How do you cover a surface where greasy side chains sit right beside charged ones? That is the problem at this site on the molybdopterin synthase sulfur carrier subunit of seed plants. A binder has to bury hydrophobic groups while accommodating an acidic loop and a helix that bears both charges.

Here is the target: MDKEVITKIESDDTSSVEIKVLLFARARELAGVPDLTLKMPSGSTTQKCMDELVLKFPSLEEVRCCVVLALNEEYTTDSAIVQHRDELAIIPPISGG

And here is our starting minibinder, 80 residues long: DDELYDEFIEIAEEFEDIVEKRKLDEKEVEEIREKITSYMLKLPSSGLPRSKKRKVLRKFIKLFEAIEEILERLRRRRNQ

Backbone model:
């Protein structure tokens, strides 16, 4: 019979978190996707998340200065710490006519 | 407080009705999306309690997702 026990349930990635990013309106159009999963170091701020998003989607630079952020359906600032499985909504300003 | 909360909920429900019951063209859907966004941007400074702001925002997020689906469908029809 099997003498080795496969007991290892790896609890890795305690130093990183994965969040879901929800893109609205102009941000969704600029990025070309409605949402994405973003992997960030543990302790990352929402500002760091926005920095990473602009690296992935340079076109988001157009709105980054003016977005309103919501974390888990609650308005937040650029300094909040994101946790594993958080949902970060990017709500850009109204585009002019 | 409850009056202001009810006002935001009523606005969201009015947009839900418009989106559900009316035949909208692409421009009208884009205008509705812009108006919904403006309410989502005004909500933080509204003076509502935190828990009520969250409830209102959740409703606007769901409405926004529905409007985006309609816009995508209309854009597909235009290309066919």
């Amino acid at each position: 019979m099997d003498k080795e026990v496969i007991t290892k349930i790896e609890s890795d990635d305690t130093s990183s978190v994965e969040i879901k990013v929800l893109l609205f309106a102009r941000a969704r159009e600029l990025a070309g996707v409605p949402d994405l999963t973003l992997k960030m170091p543990s302790g990352s701020t929402t500002q760091k998340c926005m920095d990473e998003l602009v690296l992935k989607f340079p076109s988001l630079e157009e709105v980054r200065c003016c977005v309103v952020l919501a974390l888990n359906e609650e308005y937040t600032t650029d300094s909040a710490i994101v946790q594993h499985r958080d949902e970060l909504a990017i709500i850009p300003p109204i585009s002019g006519g | 407080d409850d009056e202001l909360y009810d006002e935001f909920i009523e606005i969201a429900e009015e947009f839900e009705d418009i989106v559900e019951k009316r035949k909208l063209d692409e421009k009208e859907v884009e205008e509705i999306r812009e108006k919904i966004t403006s309410y989502m941007l005004k909500l933080p400074s509204s003076g509502l309690p935190r828990s009520k702001k969250r409830k209102v925002l959740r409703k606007f997020i769901k409405l926004f997702e529905a409007i985006e689906e309609i816009l995508e469908r209309l854009r597909r029809r235009r290309n066919q």

It meets the target with its second and third helices. Each mutant is made from the best design so far, the current lead, and compared with it. Structures and outcomes alike are computational: predictions, not assays, decide every comparison.

## Mutant 1: E69D

We begin on helix 3, where binder E69 makes no lasting contact with the target. Under E69D, predicted binding is essentially unaffected. The shorter acid finds no partner either, which probably explains the tie, and we keep the starting design.

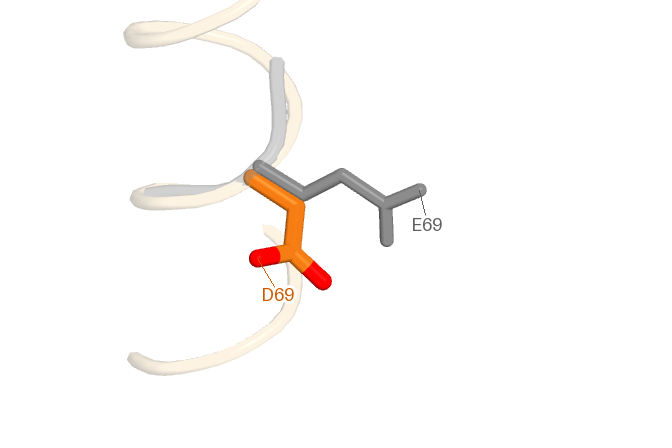
E69D, with the old side chain gray and the new one orange; target residues, blue in close-ups, are too distant to appear here. Dashes in these pictures mark polar contacts in a single prediction; the text follows the consensus of the predictions, so the two can differ.

## Mutant 2: F64L

Binder F64, on helix 3, rests against target F24 and A25. The F64L mutation helps predicted binding and becomes the current lead. Leucine keeps only the F24 contact, while binder E65 now reaches F24 and binder I61 shifts from it to target E73. Perhaps the smaller side chain lets the helix settle differently.

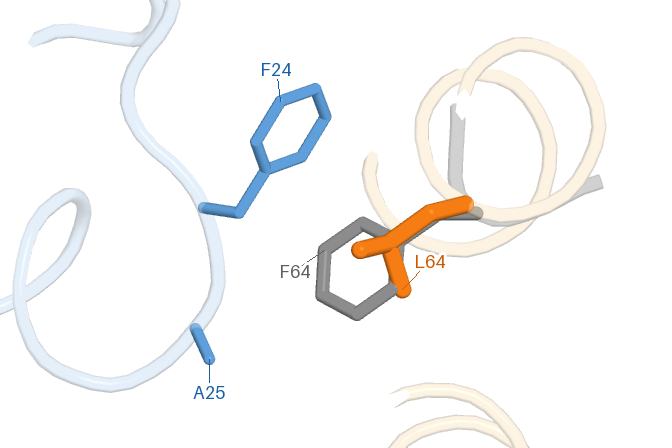
F64L beside target F24 and A25.

## Mutant 3: I61L

One turn back, binder I61 now touches target E73. The predicted effect of I61L is improved target engagement, so we carry it forward. Leucine touches both E73 and F24, and binder L41 picks up target P92. Moving the branch point away from the backbone likely suits both this space and the helix.

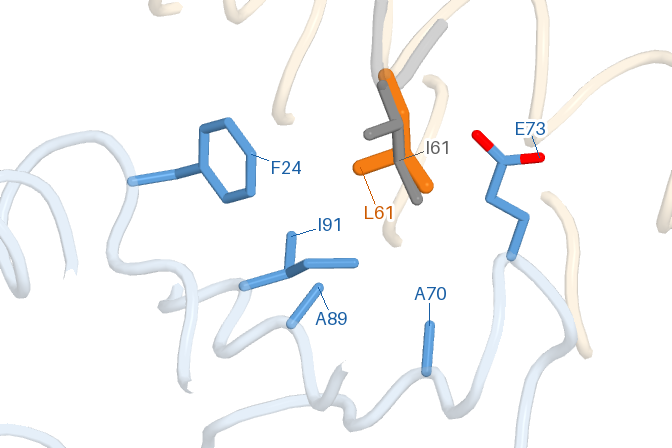
I61L among target F24, A70, E73, A89 and I91.

## Mutant 4: P44R

Over on helix 2, binder P44 lies against target Y75. Modelled binding strength for P44R seems higher than for the current lead, and we adopt it. Arginine keeps Y75 and adds target V68, while binder L61 gains target I91 and binder L41 loses target P92. No new salt bridge appears, so the benefit may come from longer reach, or from relieving a helix of proline.

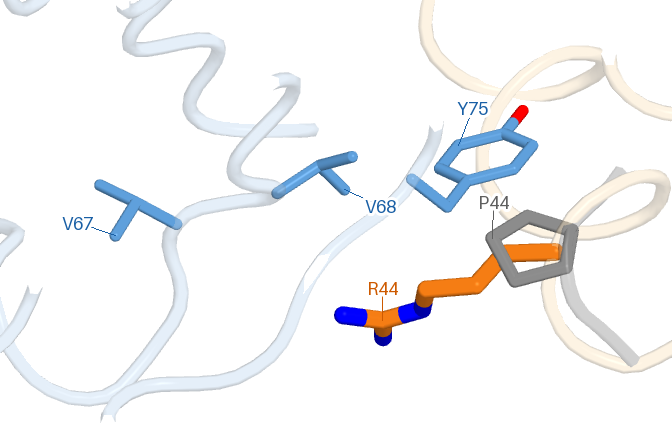
P44R with target V67, V68 and Y75.

## Mutant 5: R58D

Binder R58, on helix 3, leans on E73 in the target's acidic loop. With R58D present, the binder's hold is expected to loosen, so arginine stays. Aspartate still touches E73, putting two negative charges together. That repulsion probably outweighs the gains elsewhere, which include a salt bridge from binder R54 to E73.

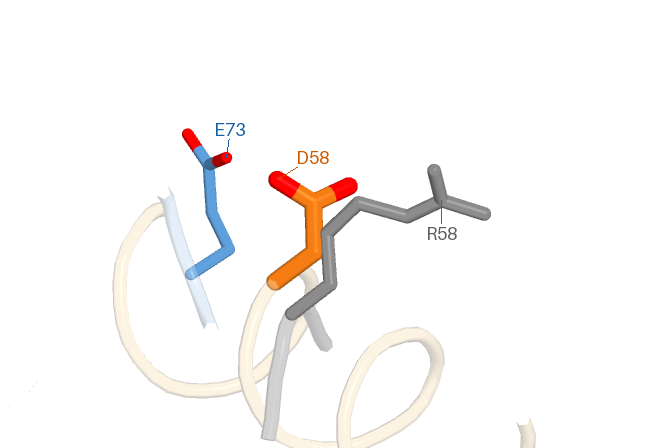
R58D next to target E73.

## Mutant 6: S38H

In the current lead, binder S38 on helix 2 has no consistent target partner. In mutant S38H, computed binding is preserved. Histidine makes no lasting contact either, so its ring apparently adds little, and we keep serine.

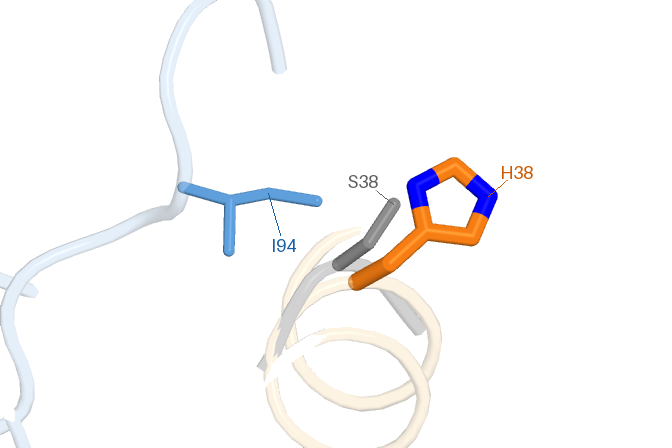
S38H near target I94.

## Mutant 7: R33Y

Binder R33, on helix 2, touches target A25 and forms a salt bridge with target E29. Under R33Y, predicted binding is about the same, and arginine stays. Tyrosine keeps A25 and exchanges the bridge for contact with target I94 and a hydrogen bond to the target's P92 backbone. Elsewhere, binder E68 gains a salt bridge with target R28, while several packing contacts disappear. Gains and losses seem to cancel.

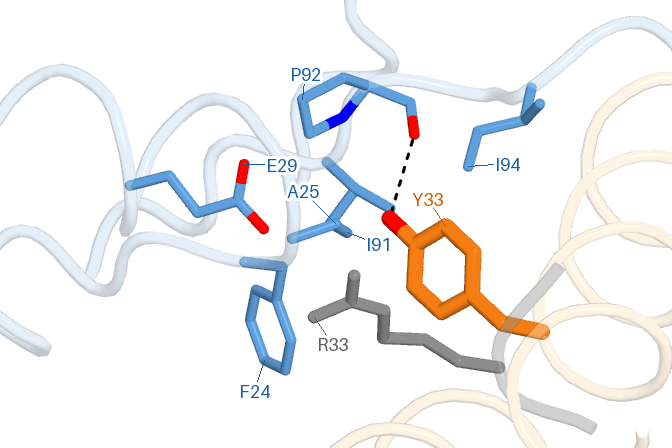
R33Y among target F24, A25, E29, I91, P92 and I94.

## Mutant 8: E68L

Binder E68, on helix 3, hydrogen-bonds to the backbone of target A25 and lies along target R28. The E68L mutation badly hurts predicted binding. Leucine still touches R28 but cannot make that hydrogen bond, the likely cost. Binder E30 also ends up near the like charge of target E29.

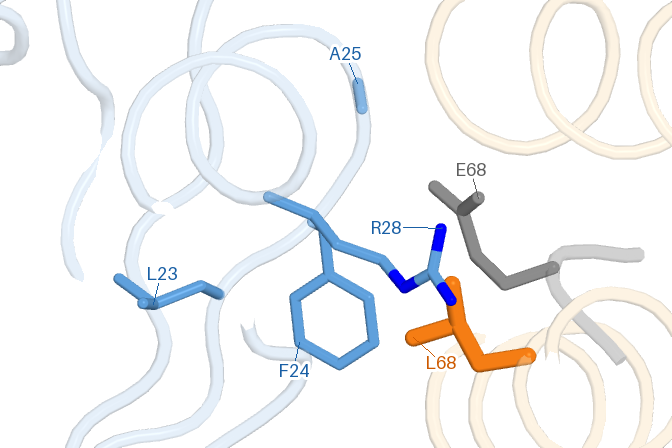
E68L with target L23, F24, A25 and R28.

## Mutant 9: K53F

Binder K53, on helix 3, only grazes target Y75. The computed effect of K53F is sharply reduced engagement. The mutant cannot be placed reliably on the target, so contacts don't explain the loss.

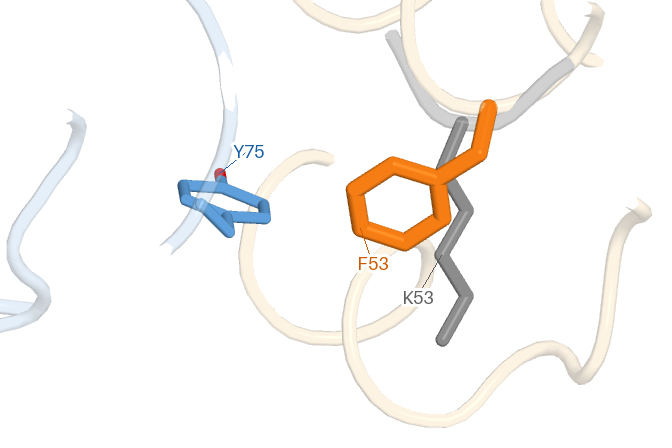
K53F near target Y75.

## Mutant 10: M40R

Binder M40, on helix 2, nestles against target I91 and makes a backbone hydrogen bond with target Y75. Predicted binding strength for M40R is far lower than for the current lead. No trustworthy bound arrangement emerges, so we can only infer that a charge is unwelcome in this hydrophobic spot.

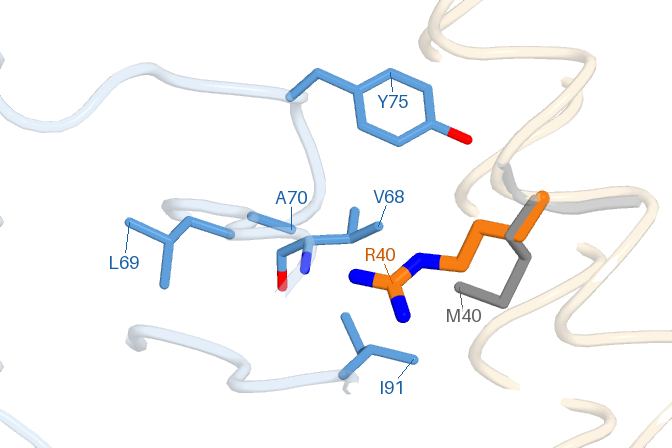
M40R laid onto the earlier design's pose, with target V68, L69, A70, Y75 and I91.

## Mutant 11: E68F

Back to binder E68, with its bond to target A25 and its contact with target R28. With E68F in place, the hold is predicted to loosen greatly. The ring meets R28, but its bulk apparently cannot replace the lost hydrogen bond.

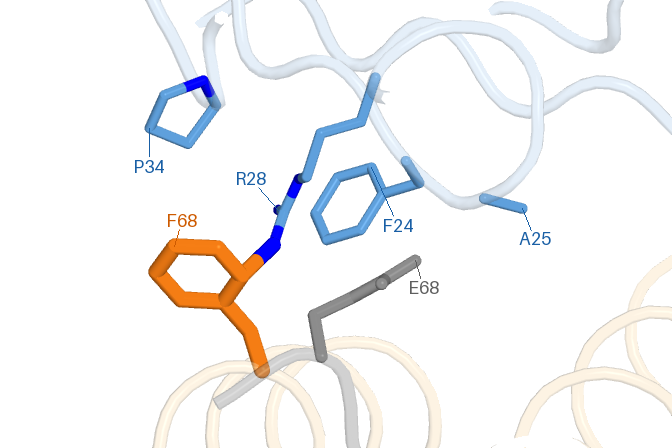
E68F with target F24, A25, R28 and P34.

## Mutant 12: E68M

What about a flexible side chain where binder E68 meets target A25 and R28? In mutant E68M, modelled binding is diminished, though less severely than with leucine or phenylalanine. Methionine touches both target residues, which may soften the loss, but the hydrogen bond is again missing. The lead stands.

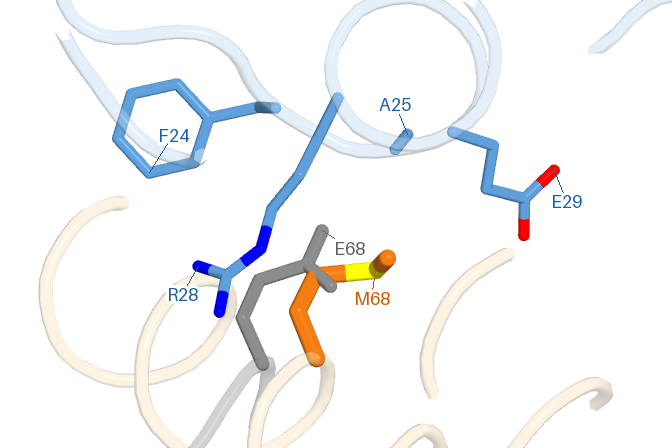
E68M with target F24, A25, R28 and E29.

## Mutant 13: L64M

Binder L64 sits against target F24. Under L64M, predicted binding is effectively unchanged. Methionine touches the same ring, suggesting that either aliphatic side chain can do this job. We keep leucine.

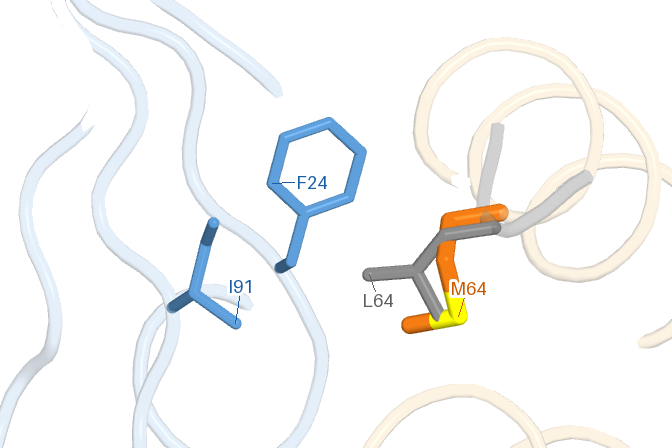
L64M beside target F24 and I91.

## Mutant 14: L61V

Binder L61 spans target F24, E73 and I91. The L61V mutation hurts computed binding, so leucine remains. Valine merely brushes F24 and I91, and binder R44 loses target V68. It is probably too short, and it shares isoleucine's branching next to the backbone.

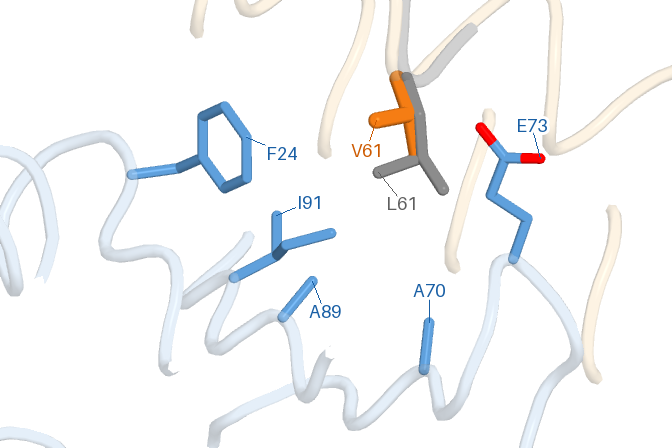
L61V among target F24, A70, E73, A89 and I91.

## Mutant 15: R33W

Binder R33, you'll recall, touches target A25 and pairs with target E29. The predicted effect of R33W is greatly reduced engagement. Tryptophan makes the contacts tyrosine made and adds target F24, but binder R44 loses target V68 and binder L57 loses target E73. Tyrosine gave up the same salt bridge without a net penalty, so the larger ring may be disturbing the fit.

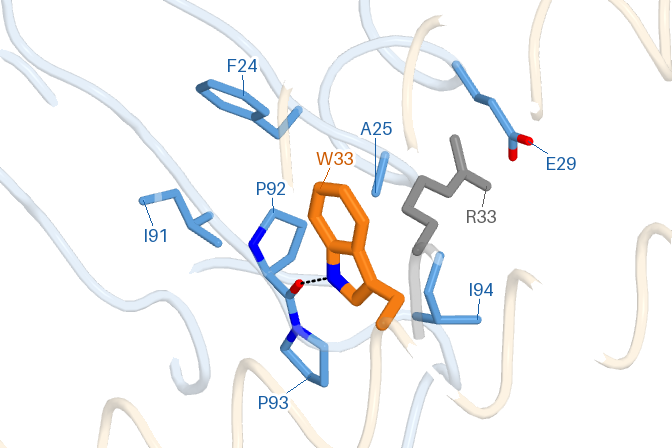
R33W among target F24, A25, E29, I91, P92, P93 and I94.

## Mutant 16: L43Y

Binder L43, on helix 2, presses against target Y75. Modelled binding strength for L43Y falls far below that of the current lead. Tyrosine still touches Y75, so the contacts offer no explanation, although crowding is possible.

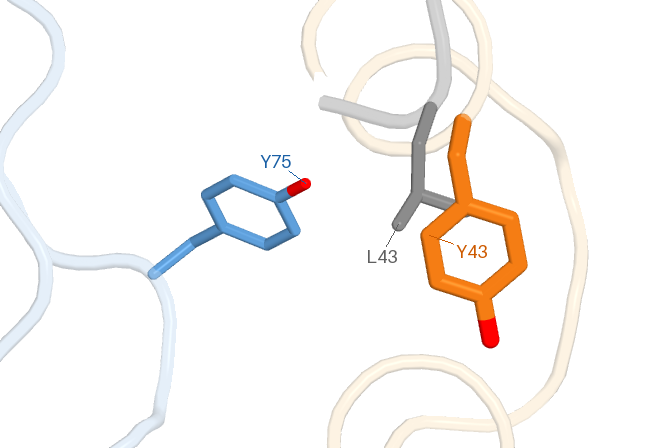
L43Y next to target Y75.

## Mutant 17: E34D

Binder E34, on helix 2, contacts target I94. With E34D present, the binder's grip is expected to hold. Aspartate reaches I94 too, so the extra length seems unimportant, and the lead is unchanged.

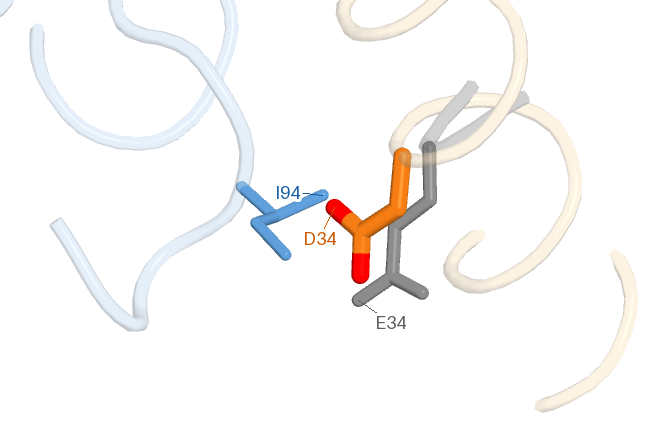
E34D beside target I94.

## Mutant 18: E68D

Binder E68 still bonds to the target's A25 backbone and touches target R28. In mutant E68D, predicted binding is enhanced, giving us a new lead. Aspartate retains both interactions, and binder R54 gains contact with target E73. The shorter acid may make the same hydrogen bond with less flexibility to give up.

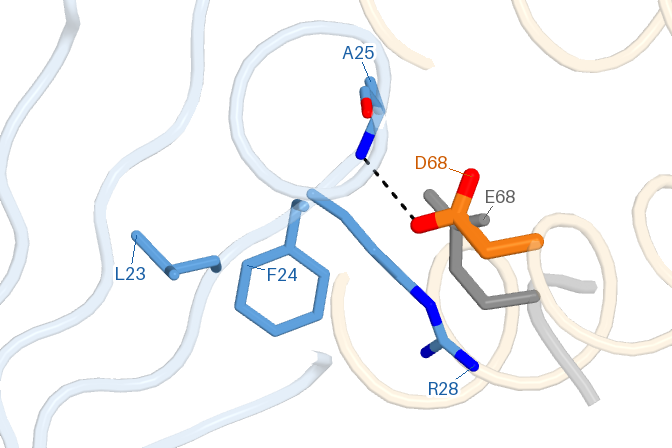
E68D with target L23, F24, A25 and R28.

## Mutant 19: E69D

In this lead, binder E69 just skims target R28. Under E69D, computed binding is about the same. Aspartate forms a salt bridge with R28, perhaps too exposed to water to add much, and we keep glutamate.

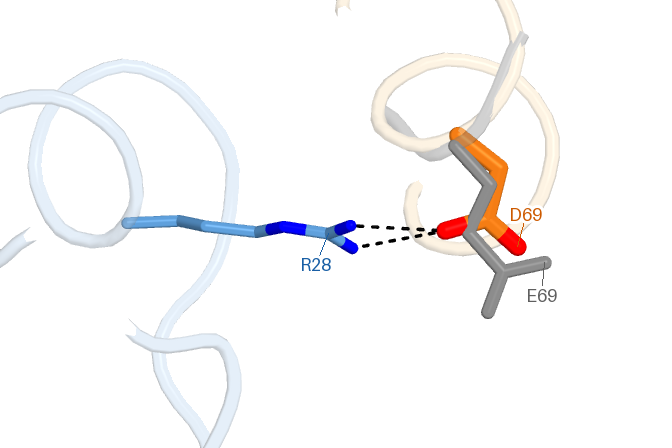
E69D near target R28.

## What this target wants

The best design carries P44R+I61L+F64L+E68D and is predicted to bind far better than the start, with a confidently modelled interface.

Here is its sequence: DDELYDEFIEIAEEFEDIVEKRKLDEKEVEEIREKITSYMLKLRSSGLPRSKKRKVLRKFLKLLEAIDEILERLRRRRNQ

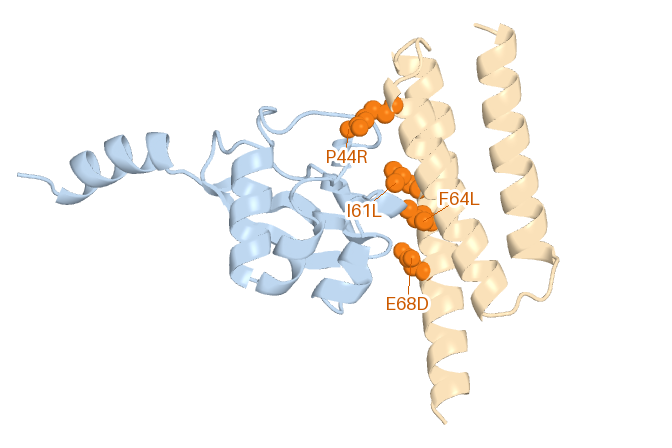
The final complex, with the target pale blue, the binder pale orange and the side chains that differ from the start as orange spheres.

So what do the predictions favor? Against target F24 and I91, they favor aliphatic binder side chains: methionine at 40, leucine at 61, and leucine or methionine at 64. Around target Y75, they prefer leucine to tyrosine at binder position 43, and arginine to proline at 44.

Facing the acidic loop, binder R50 and R58 form salt bridges with target E74 and E73, and binder R54 bonds to the target's N72 backbone, though only R58 is tested here. Binder position 68 does best with an acid, preferably aspartate, that hydrogen-bonds to the target's A25 backbone. Binder position 33 accepts arginine or tyrosine, and the mutations tried at 34, 38 and 69 matter little.

On the binder, the predictions argue against an acid at 58, arginine at 40, valine at 61, tryptophan at 33, phenylalanine at 53 and hydrophobic side chains at 68. They favor a close fit and well-placed polar groups over added aromatic bulk.